# Fitting a nanobody to the mixed surface of EthD

How can one binder cover a greasy patch and still get along with the charges around it? This site on EthD, the ethyl tert-butyl ether degradation protein of Hydrocarboniphaga effusa, poses that problem. Its strands expose methionine and leucine side chains, which favor burial, while nearby loops carry acidic groups that need water or a polar partner.

Target sequence: MTQASQFEIHMFMAVARVARGGRFPVGEHHPMLVLLRQHAGSDHDFDAAEIAVLRGGWTEIDFTKAGTLPPEAAEQTDEPFASCYAEALRDGSSLMVYDTIVEPKPAEKKAQSPEHPH

Starting nanobody (VHH): QVQLQESGGGLVQAGGSLRLSCAASGNISFIFRQGWYRQAPGKEREFVASISANGVIKYADSVKGRFTISRDNAKNTVYLQMNSLKPEDTAVYYCAVKAFDPSGNFYEYQYWGQGTQVTVSS

This is the structural model for those sequences.
């Protein structure tokens, strides 16, 4: 085990809107995985996850689930996950953005939606 | 849970074309690989083509140049355009999806369709 017990990778499932054009047209909504290097045993850092997504050129971020990856995740060889995992360990965060387009939530329904704790 | 619905199989003469479709439904936002496998009678299931979450495409050597995988990202539907079909392409074609289970502990799962028969007559 080369990674000390001090760090682990937290994974956040999210949908976000393209704010800065490039790979995708501005305004599309895409699912993504946000991988963050966090201290072992810490709570999921949704604030840091949001910052990583914003830095990536995304906005209107809707987190749907979070979890801590087990140590065995380091043994995955499937791309693009393996590269994103390595990047998160090296740089602190990584985004794995899906080509799939999703429909944005209707604005009027947000007032009734279940609240997500942050 | 992801459910897969294949369509487009059938009987075709050698040299002909078919287009297979695979519509994914259920919790489809976190599928990280979609593709096609095939199994001829008495043989092992073999890889045909795949497309990753970020658009990277792979083909088996035996189909490269004749088959084209594509994806309608808005519909979560994957297609396999099969041209210049040969009798050796006769098989049941299975749609496959690799995804994290968002209701579980982020385990990766491979889901299979029911299969669609492709028969290429000489």
């Amino acid at each position: 085990m080369t990674q000390a017990s001090q760090f682990e990778i937290h994974m956040f499932m999210a949908v976000a809107r393209v704010a800065r054009g490039g790979r995708f047209p501005v305004g599309e909504h895409h699912p993504m995985l946000v991988l963050l290097r966090q201290h072992a045993g810490s709570d999921h850092d949704f604030d840091a996850a949001e910052i990583a997504v914003l830095r990536g050129g995304w906005t209107e971020i809707d987190f749907t689930k979070a979890g801590t990856l087990p140590p065995e995740a380091a043994e995955q060889t499937d791309e693009p996950f393996a590269s994103c995992y390595a990047e998160a360990l090296r740089d602190g965060s990584s985004l794995m953005v899906y080509d799939t387009i999703v429909e944005p939530k209707p604005a009027e329904k947000k007032a009734q939606s279940p609240e997500h704790p942050h | 849970q992801v459910q897969l619905q294949e369509s487009g199989g059938g009987l075709v003469q050698a040299g002909g074309s078919l287009r297979l479709s695979c519509a994914a439904s259920g919790n489809i936002s976190f599928i990280f690989r979609q593709g096609w496998y095939r199994q001829a009678p008495g043989k092992e299931r073999e890889f045909v083509a795949s497309i990753s979450a970020n658009g990277v495409i792979k083909y088996a050597d035996s189909v490269k140049g004749r088959f084209t995988i594509s994806r309608d990202n808005a519909k979560n539907t994957v297609y396999l355009q099969m041209n210049s079909l040969k009798p050796e392409d006769t098989a049941v074609y299975y749609c496959a999806v690799k995804a994290f289970d968002p209701s579980g502990n982020f385990y990766e799962y491979q889901y299979w369709g029911q299969g669609t028969q492709v028969t290429v007559s000489s």

Both chains are numbered sequentially, without an antibody numbering scheme. All structures and outcomes here are a structural model's predictions, plausible but untested by experiment.

At the start, the binder's Phe30 in CDR1 rests on the target's Met13, Leu33 and Tyr98, and its Phe100 in CDR3 covers the target's Met11, Leu33 and Phe81. CDR2 runs alongside the target's Tyr98 and Asp99. Each round mutates the baseline, meaning the best design so far, and is compared with it.

## Round 1

Q: What does N105G do in CDR3?

A: It is expected to hurt. The binder's Asn105 has no lasting contact with the target, yet the glycine variant cannot be placed reliably. Contacts do not explain this, though glycine may loosen the loop.

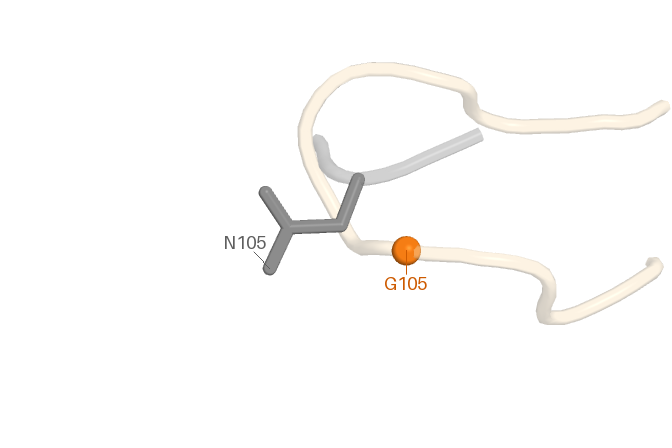
N105G overlaid on the baseline's pose, with the old side chain gray and the new residue orange; target residues, blue in close-ups, are too distant to appear. Each close-up shows one of several predicted models, with close polar atoms joined by dashes; the text counts only contacts that most of the models share.

## Round 2

Q: How does R33N/A53I, spanning CDR1 and CDR2, fare?

A: The modelled interface deteriorates. In the baseline, the binder's Arg33 hydrogen-bonds to the backbone of target Glu79, while its Ala53 touches target Tyr98 and pairs backbones with Asp99. The variant has no dependable placement. Asparagine's shorter reach, isoleucine's bulk or both could be responsible.

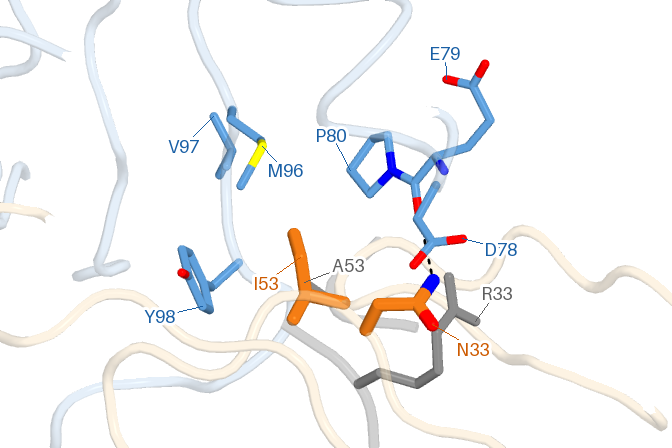
R33N/A53I near target Asp78, Glu79, Pro80 and Tyr98.

## Round 3

Q: What if CDR2 takes an acid, through A53D?

A: This variant is less likely to bind, by the model, which finds no convincing arrangement for it. The mutation puts a negative charge where the binder's backbone meets target Asp99, and repulsion may be a cost in this setting.

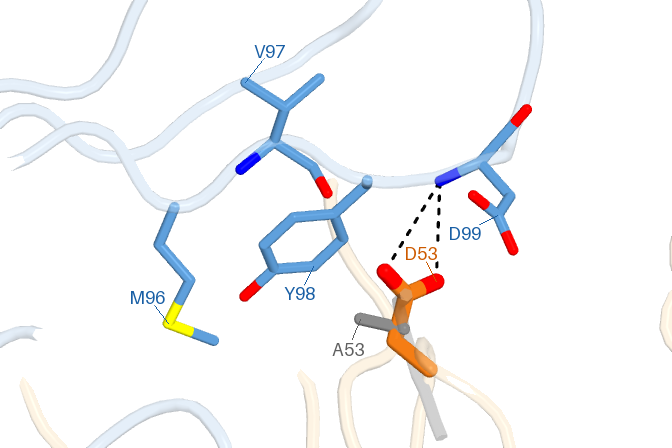
A53D beside target Met96, Val97, Tyr98 and Asp99.

## Round 4

Q: And a nonpolar side chain at the same spot, A53V?

A: The modelled interface worsens, and the binder's position becomes uncertain. Valine, like isoleucine, branches close to the backbone, so it may crowd the pairing that the binder's Ala53 makes with target Asp99.

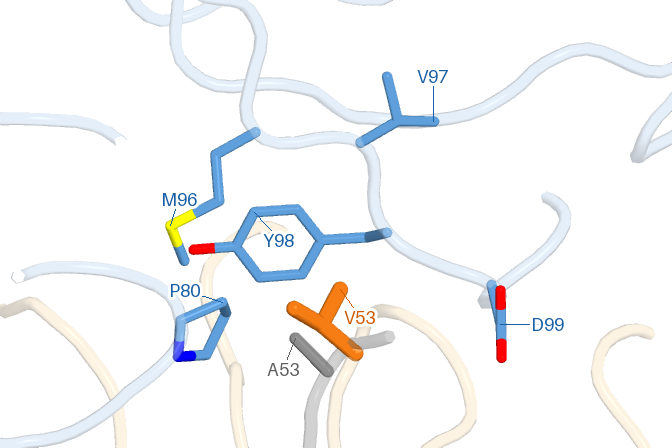
A53V beside target Pro80, Tyr98 and Asp99.

## Round 5

Q: What follows from I31V/G104D, in CDR1 and CDR3?

A: Binding becomes less likely, by the model. The binder's Ile31 only grazes target Tyr98, and its Gly104 only grazes target Lys65. An aspartate might in principle pair with that lysine, but no trustworthy complex emerges, and the two mutations cannot be judged separately.

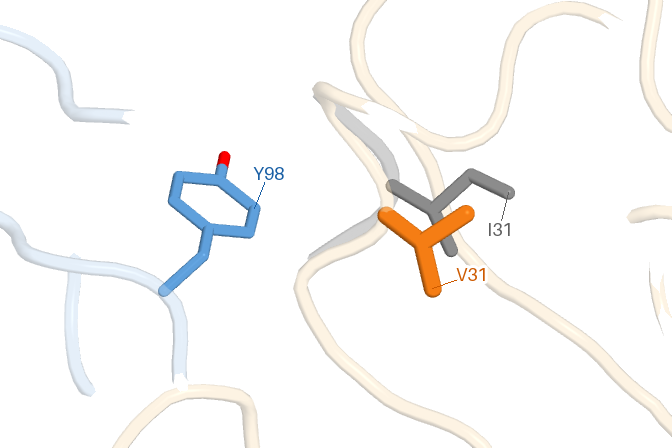
The I31V mutation next to target Tyr98.

## Round 6

Q: What is the effect of S52G in CDR2?

A: The prediction is that it hurts. The binder's Ser52 lightly brushes target Glu79 and Pro80, and with glycine the docking is unresolved. Such faint contacts explain little; the serine may help hold the loop's shape.

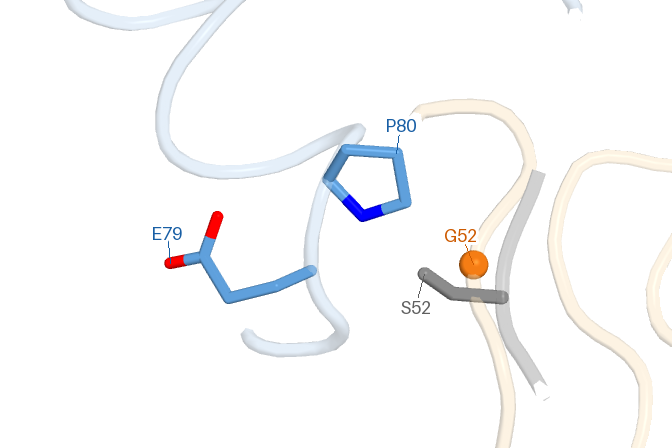
S52G near target Glu79 and Pro80.

## Round 7

Q: How about R33Y/S52T, in CDR1 and CDR2?

A: The modelled interface deteriorates, with no clear binding mode left. Tyrosine removes the positive charge of the binder's Arg33, which faces the target's acidic loop at Glu79, and threonine adds a branch near target Pro80. Either may contribute.

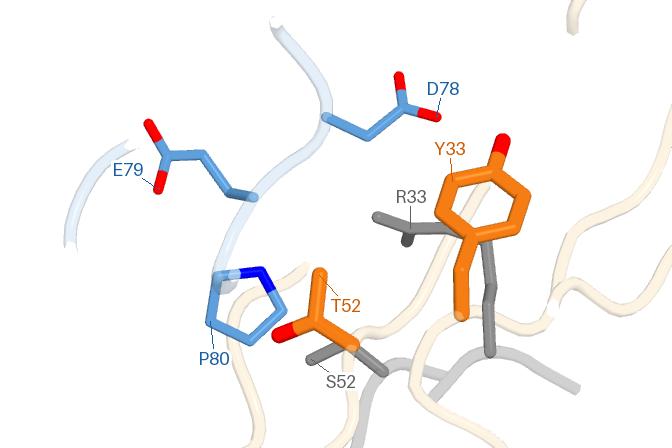
R33Y/S52T facing target Asp78, Glu79 and Pro80.

## Round 8

Q: What does P102D do to CDR3?

A: It lowers the modelled likelihood of binding. The binder's Pro102 lies against target Met13, with a backbone hydrogen bond to Lys65, whereas the aspartate variant cannot be positioned with confidence. Proline stiffens a loop and suits a methionine neighbor; a carboxylate probably serves neither purpose.

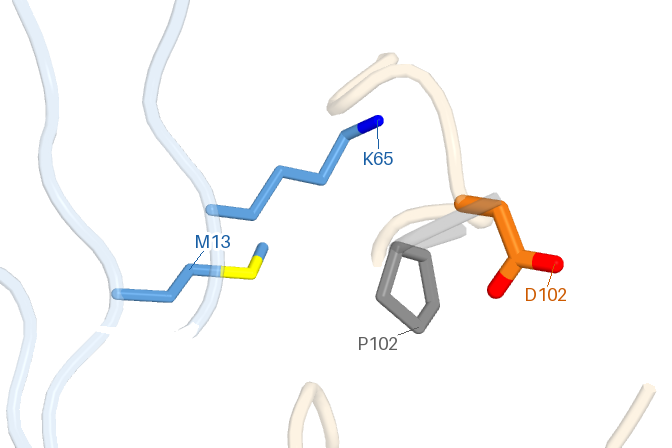
P102D overlaid on the baseline's pose, with target Met13 and Lys65.

## Round 9

Q: What does F106Q do in the same loop?

A: The modelled interface improves greatly, and this becomes the baseline. The binder's Phe106 lies across target Met11, Met13 and the stretch from Lys65 to Gly67, while Gln106 makes no persistent contact at all.

The rest of the binder adjusts. Its Phe30 reaches target Ala14, its Phe32 reaches target Pro80, and its Arg33 forms a salt bridge with target Asp78. Meanwhile, binder Asn73 lets go of target Asp99, and binder Phe100 of target Met11. The ring at 106, for all its contacts, may have been obstructing a better overall fit.

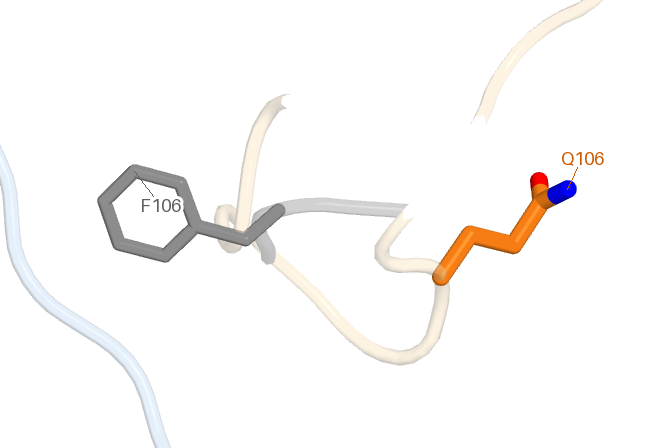
F106Q with the earlier binder overlaid on the variant's pose, and no target residue near enough to draw.

## Round 10

Q: With Gln106 in place, how does A53D/E108F fare in CDR2 and CDR3?

A: The pair is expected to help, and both mutations are carried forward. The binder's Ala53 offered a backbone pairing with target Asp99 and contact with Tyr98. Asp53 packs against both and hydrogen-bonds to the backbone of target Asp99 and Thr100, as well as to the Thr100 side chain. These bonds may offset the nearby like charge of Asp99.

The binder's Glu108 gives up a hydrogen bond to target Gln76, and Phe108 just skims Gln76 and Asp78. Also lost are binder Arg33's salt bridge to target Asp78 and binder Asp101's contact with target Met13. A53D alone hurt in round 3, so context appears to matter, and neither mutation can claim the gain by itself.

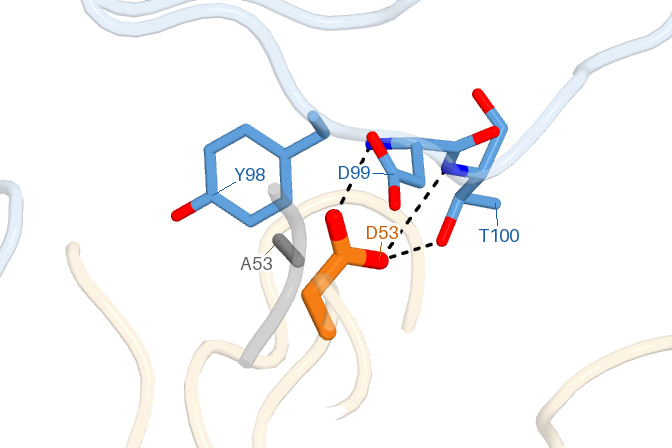
The A53D mutation with target Tyr98, Asp99 and Thr100.

## Round 11

Q: What happens with Y107L in CDR3?

A: The modelled interface deteriorates sharply. The binder's Tyr107 nestles among target Leu69, Pro70, Ala73 and Phe81. Leucine keeps most of these partners but exchanges Pro70 for Gln76. A broad, flat ring probably fills this nonpolar patch better than a branched chain.

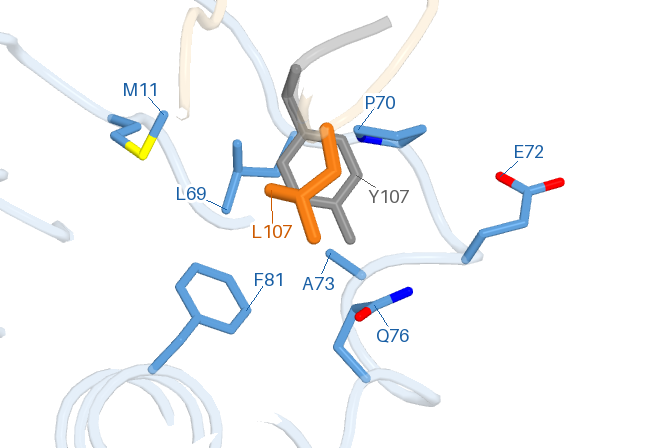
Y107L among target Leu69, Pro70, Ala73, Gln76 and Phe81.

## Round 12

Q: What comes of S52R in CDR2?

A: The variant is far less likely to bind, by the model. The binder's Ser52 has no stable target contact in this baseline, while arginine hydrogen-bonds to the backbone of target Glu79. However, neighboring binder Asp53 loses its packing against target Asp99 and its bond to the Thr100 backbone. New contacts, binder Asn54 with target Asp99 and binder Asp101 with target Met13, apparently do not make up for a displaced CDR2.

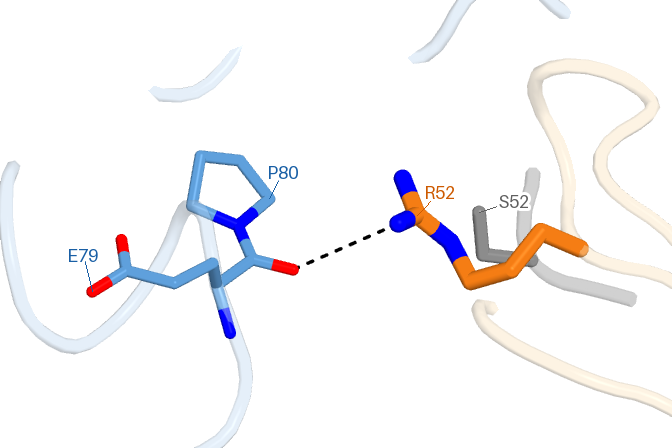
S52R near target Glu79 and Pro80.

## Round 13

Q: What if Q106F restores the original CDR3 residue?

A: It is expected to hurt a great deal. The binder's Gln106 holds nothing on the target, yet replacing it leaves no credible docking. This agrees with round 9 and suggests that the ring interferes with how the binder sits.

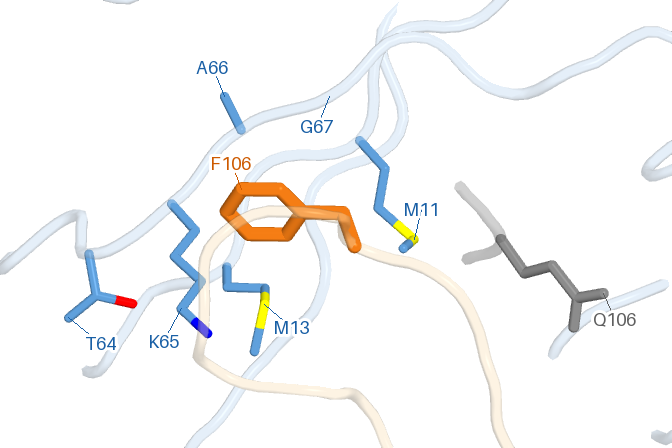
Q106F overlaid on the baseline's pose, near target Met11, Met13, Lys65, Ala66 and Gly67.

## Round 14

Q: How does CDR1 respond to F32L?

A: The modelled interface becomes much worse. The binder's Phe32 spans target Asp78, Glu79, Pro80 and Met96, whereas leucine retains only Asp78. Binder Phe30 and Asp53 also lose their hydrogen bonds to target Tyr98 and the Asp99 backbone, respectively. Binder Asn54 and Tyr107 pick up target Pro80 and Thr68, hinting that the binder shifts without the ring's support.

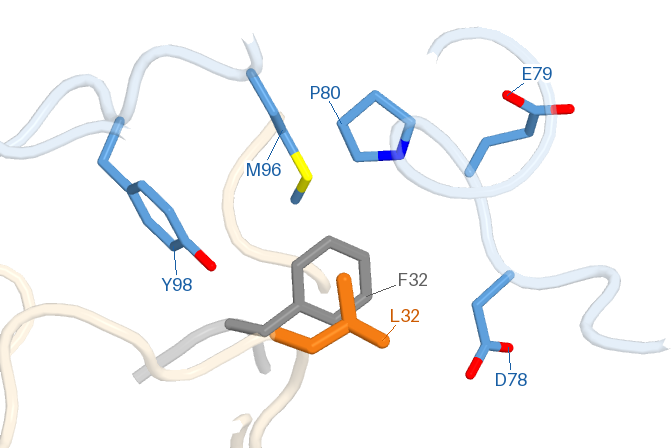
F32L with target Asp78, Glu79, Pro80, Met96 and Tyr98.

## Round 15

Q: What about S29A, also in CDR1?

A: Modelled binding becomes far less likely. The binder's Ser29 sits at the fringe of target Pro31, Tyr98 and Val102, and the alanine variant has no reliable placement. Those slight contacts do not account for so large an effect from losing a hydroxyl.

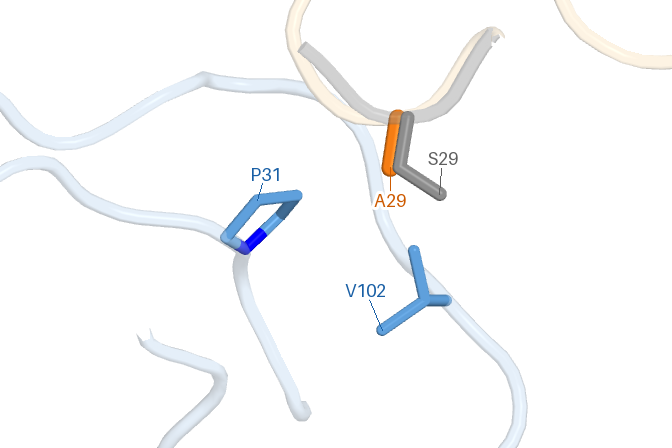
S29A near target Pro31 and Val102.

## Round 16

Q: What does F108V do in CDR3?

A: A large deterioration of the modelled interface follows. The binder's Phe108 only skims target Gln76 and Asp78, and valine loses even that. Binder Phe32 also slips off target Glu79, Pro80 and Met96 and onto Tyr98, so the ring at 108 may support the interface indirectly.

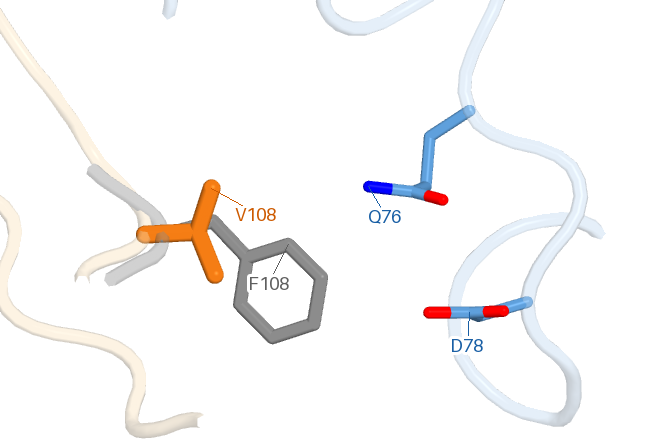
F108V near target Gln76 and Asp78.

## Round 17

Q: How do CDR1 and CDR3 fare with F32L/Q106F together?

A: The combination is expected to hurt badly, and the model cannot settle on a complex. Each mutation was damaging alone. A ring at binder position 106 does not appear to replace the one lost from target Pro80 and Met96.

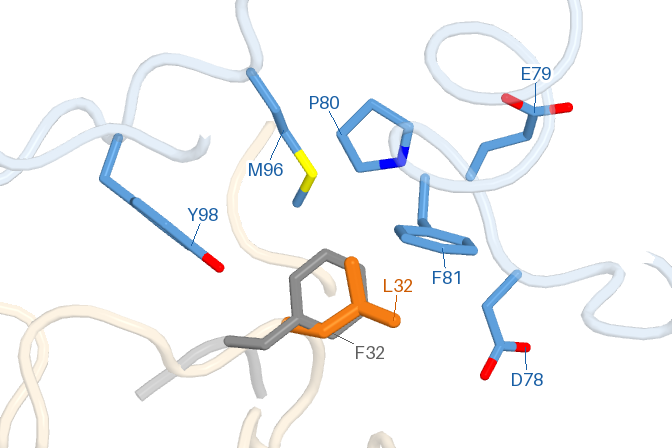
The F32L mutation near target Asp78, Glu79, Pro80 and Met96.

## Round 18

Q: What is the result of I31W in CDR1?

A: By the model, the binder is much less likely to bind. Its Ile31 makes only glancing contact with target Tyr98, and the tryptophan variant's position is undetermined. The larger ring may disturb the flanking binder residues, Phe30 and Phe32.

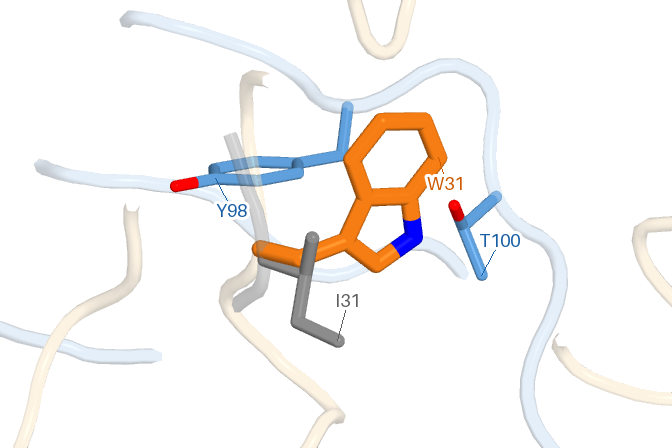
I31W overlaid on the baseline's pose, with target Tyr98 and Thr100.

## The resulting design

The best design is that of round 10, carrying A53D/F106Q/E108F. It is far more likely to bind than the start, by the model, although confidence in its interface is only moderate.

Final sequence: QVQLQESGGGLVQAGGSLRLSCAASGNISFIFRQGWYRQAPGKEREFVASISDNGVIKYADSVKGRFTISRDNAKNTVYLQMNSLKPEDTAVYYCAVKAFDPSGNQYFYQYWGQGTQVTVSS

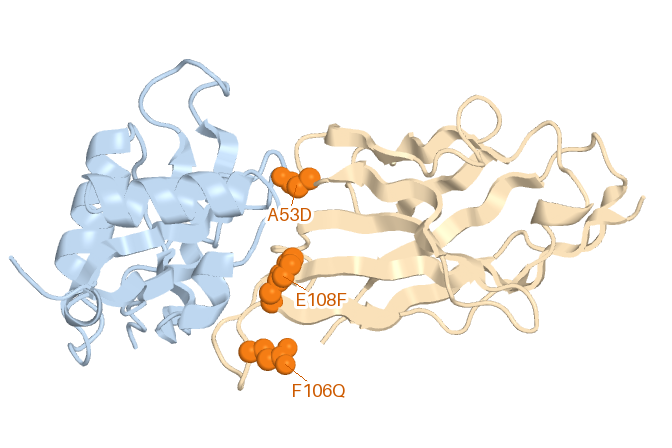
The whole final complex, with the target pale blue, the binder pale orange and the side chains that differ from the start as orange spheres.

## What this target wants

The predictions favor aromatic rings at particular places. The binder's Phe32 covers target Asp78 through Pro80 and Met96, and its Tyr107 covers target Leu69, Pro70, Ala73 and Phe81; leucine is a poor substitute for either. Binder Phe30 lies on target Met13, Pro31, Met32, Leu33 and Tyr98, and binder Phe100 on target Met11, Leu33, Phe81 and Met96, though neither was mutated. The binder's rigid, nonpolar Pro102 suits target Met11 and Met13.

Polar contacts complete the modelled interface. Binder Asp101 forms a salt bridge with target Lys65, and binder Asp53 hydrogen-bonds to target Asp99 and Thr100, a choice favored only in the company of Gln106 and Phe108. Framework Lys75 of the binder also leans on target Thr100.

The model prefers serine at binder positions 29 and 52, isoleucine at 31 and phenylalanine over valine at 108, despite their faint or absent contacts. It disfavors glycine at 105, valine at 53, aspartate at 102 and phenylalanine at 106, where a glutamine that stays clear of the target is expected to serve much better.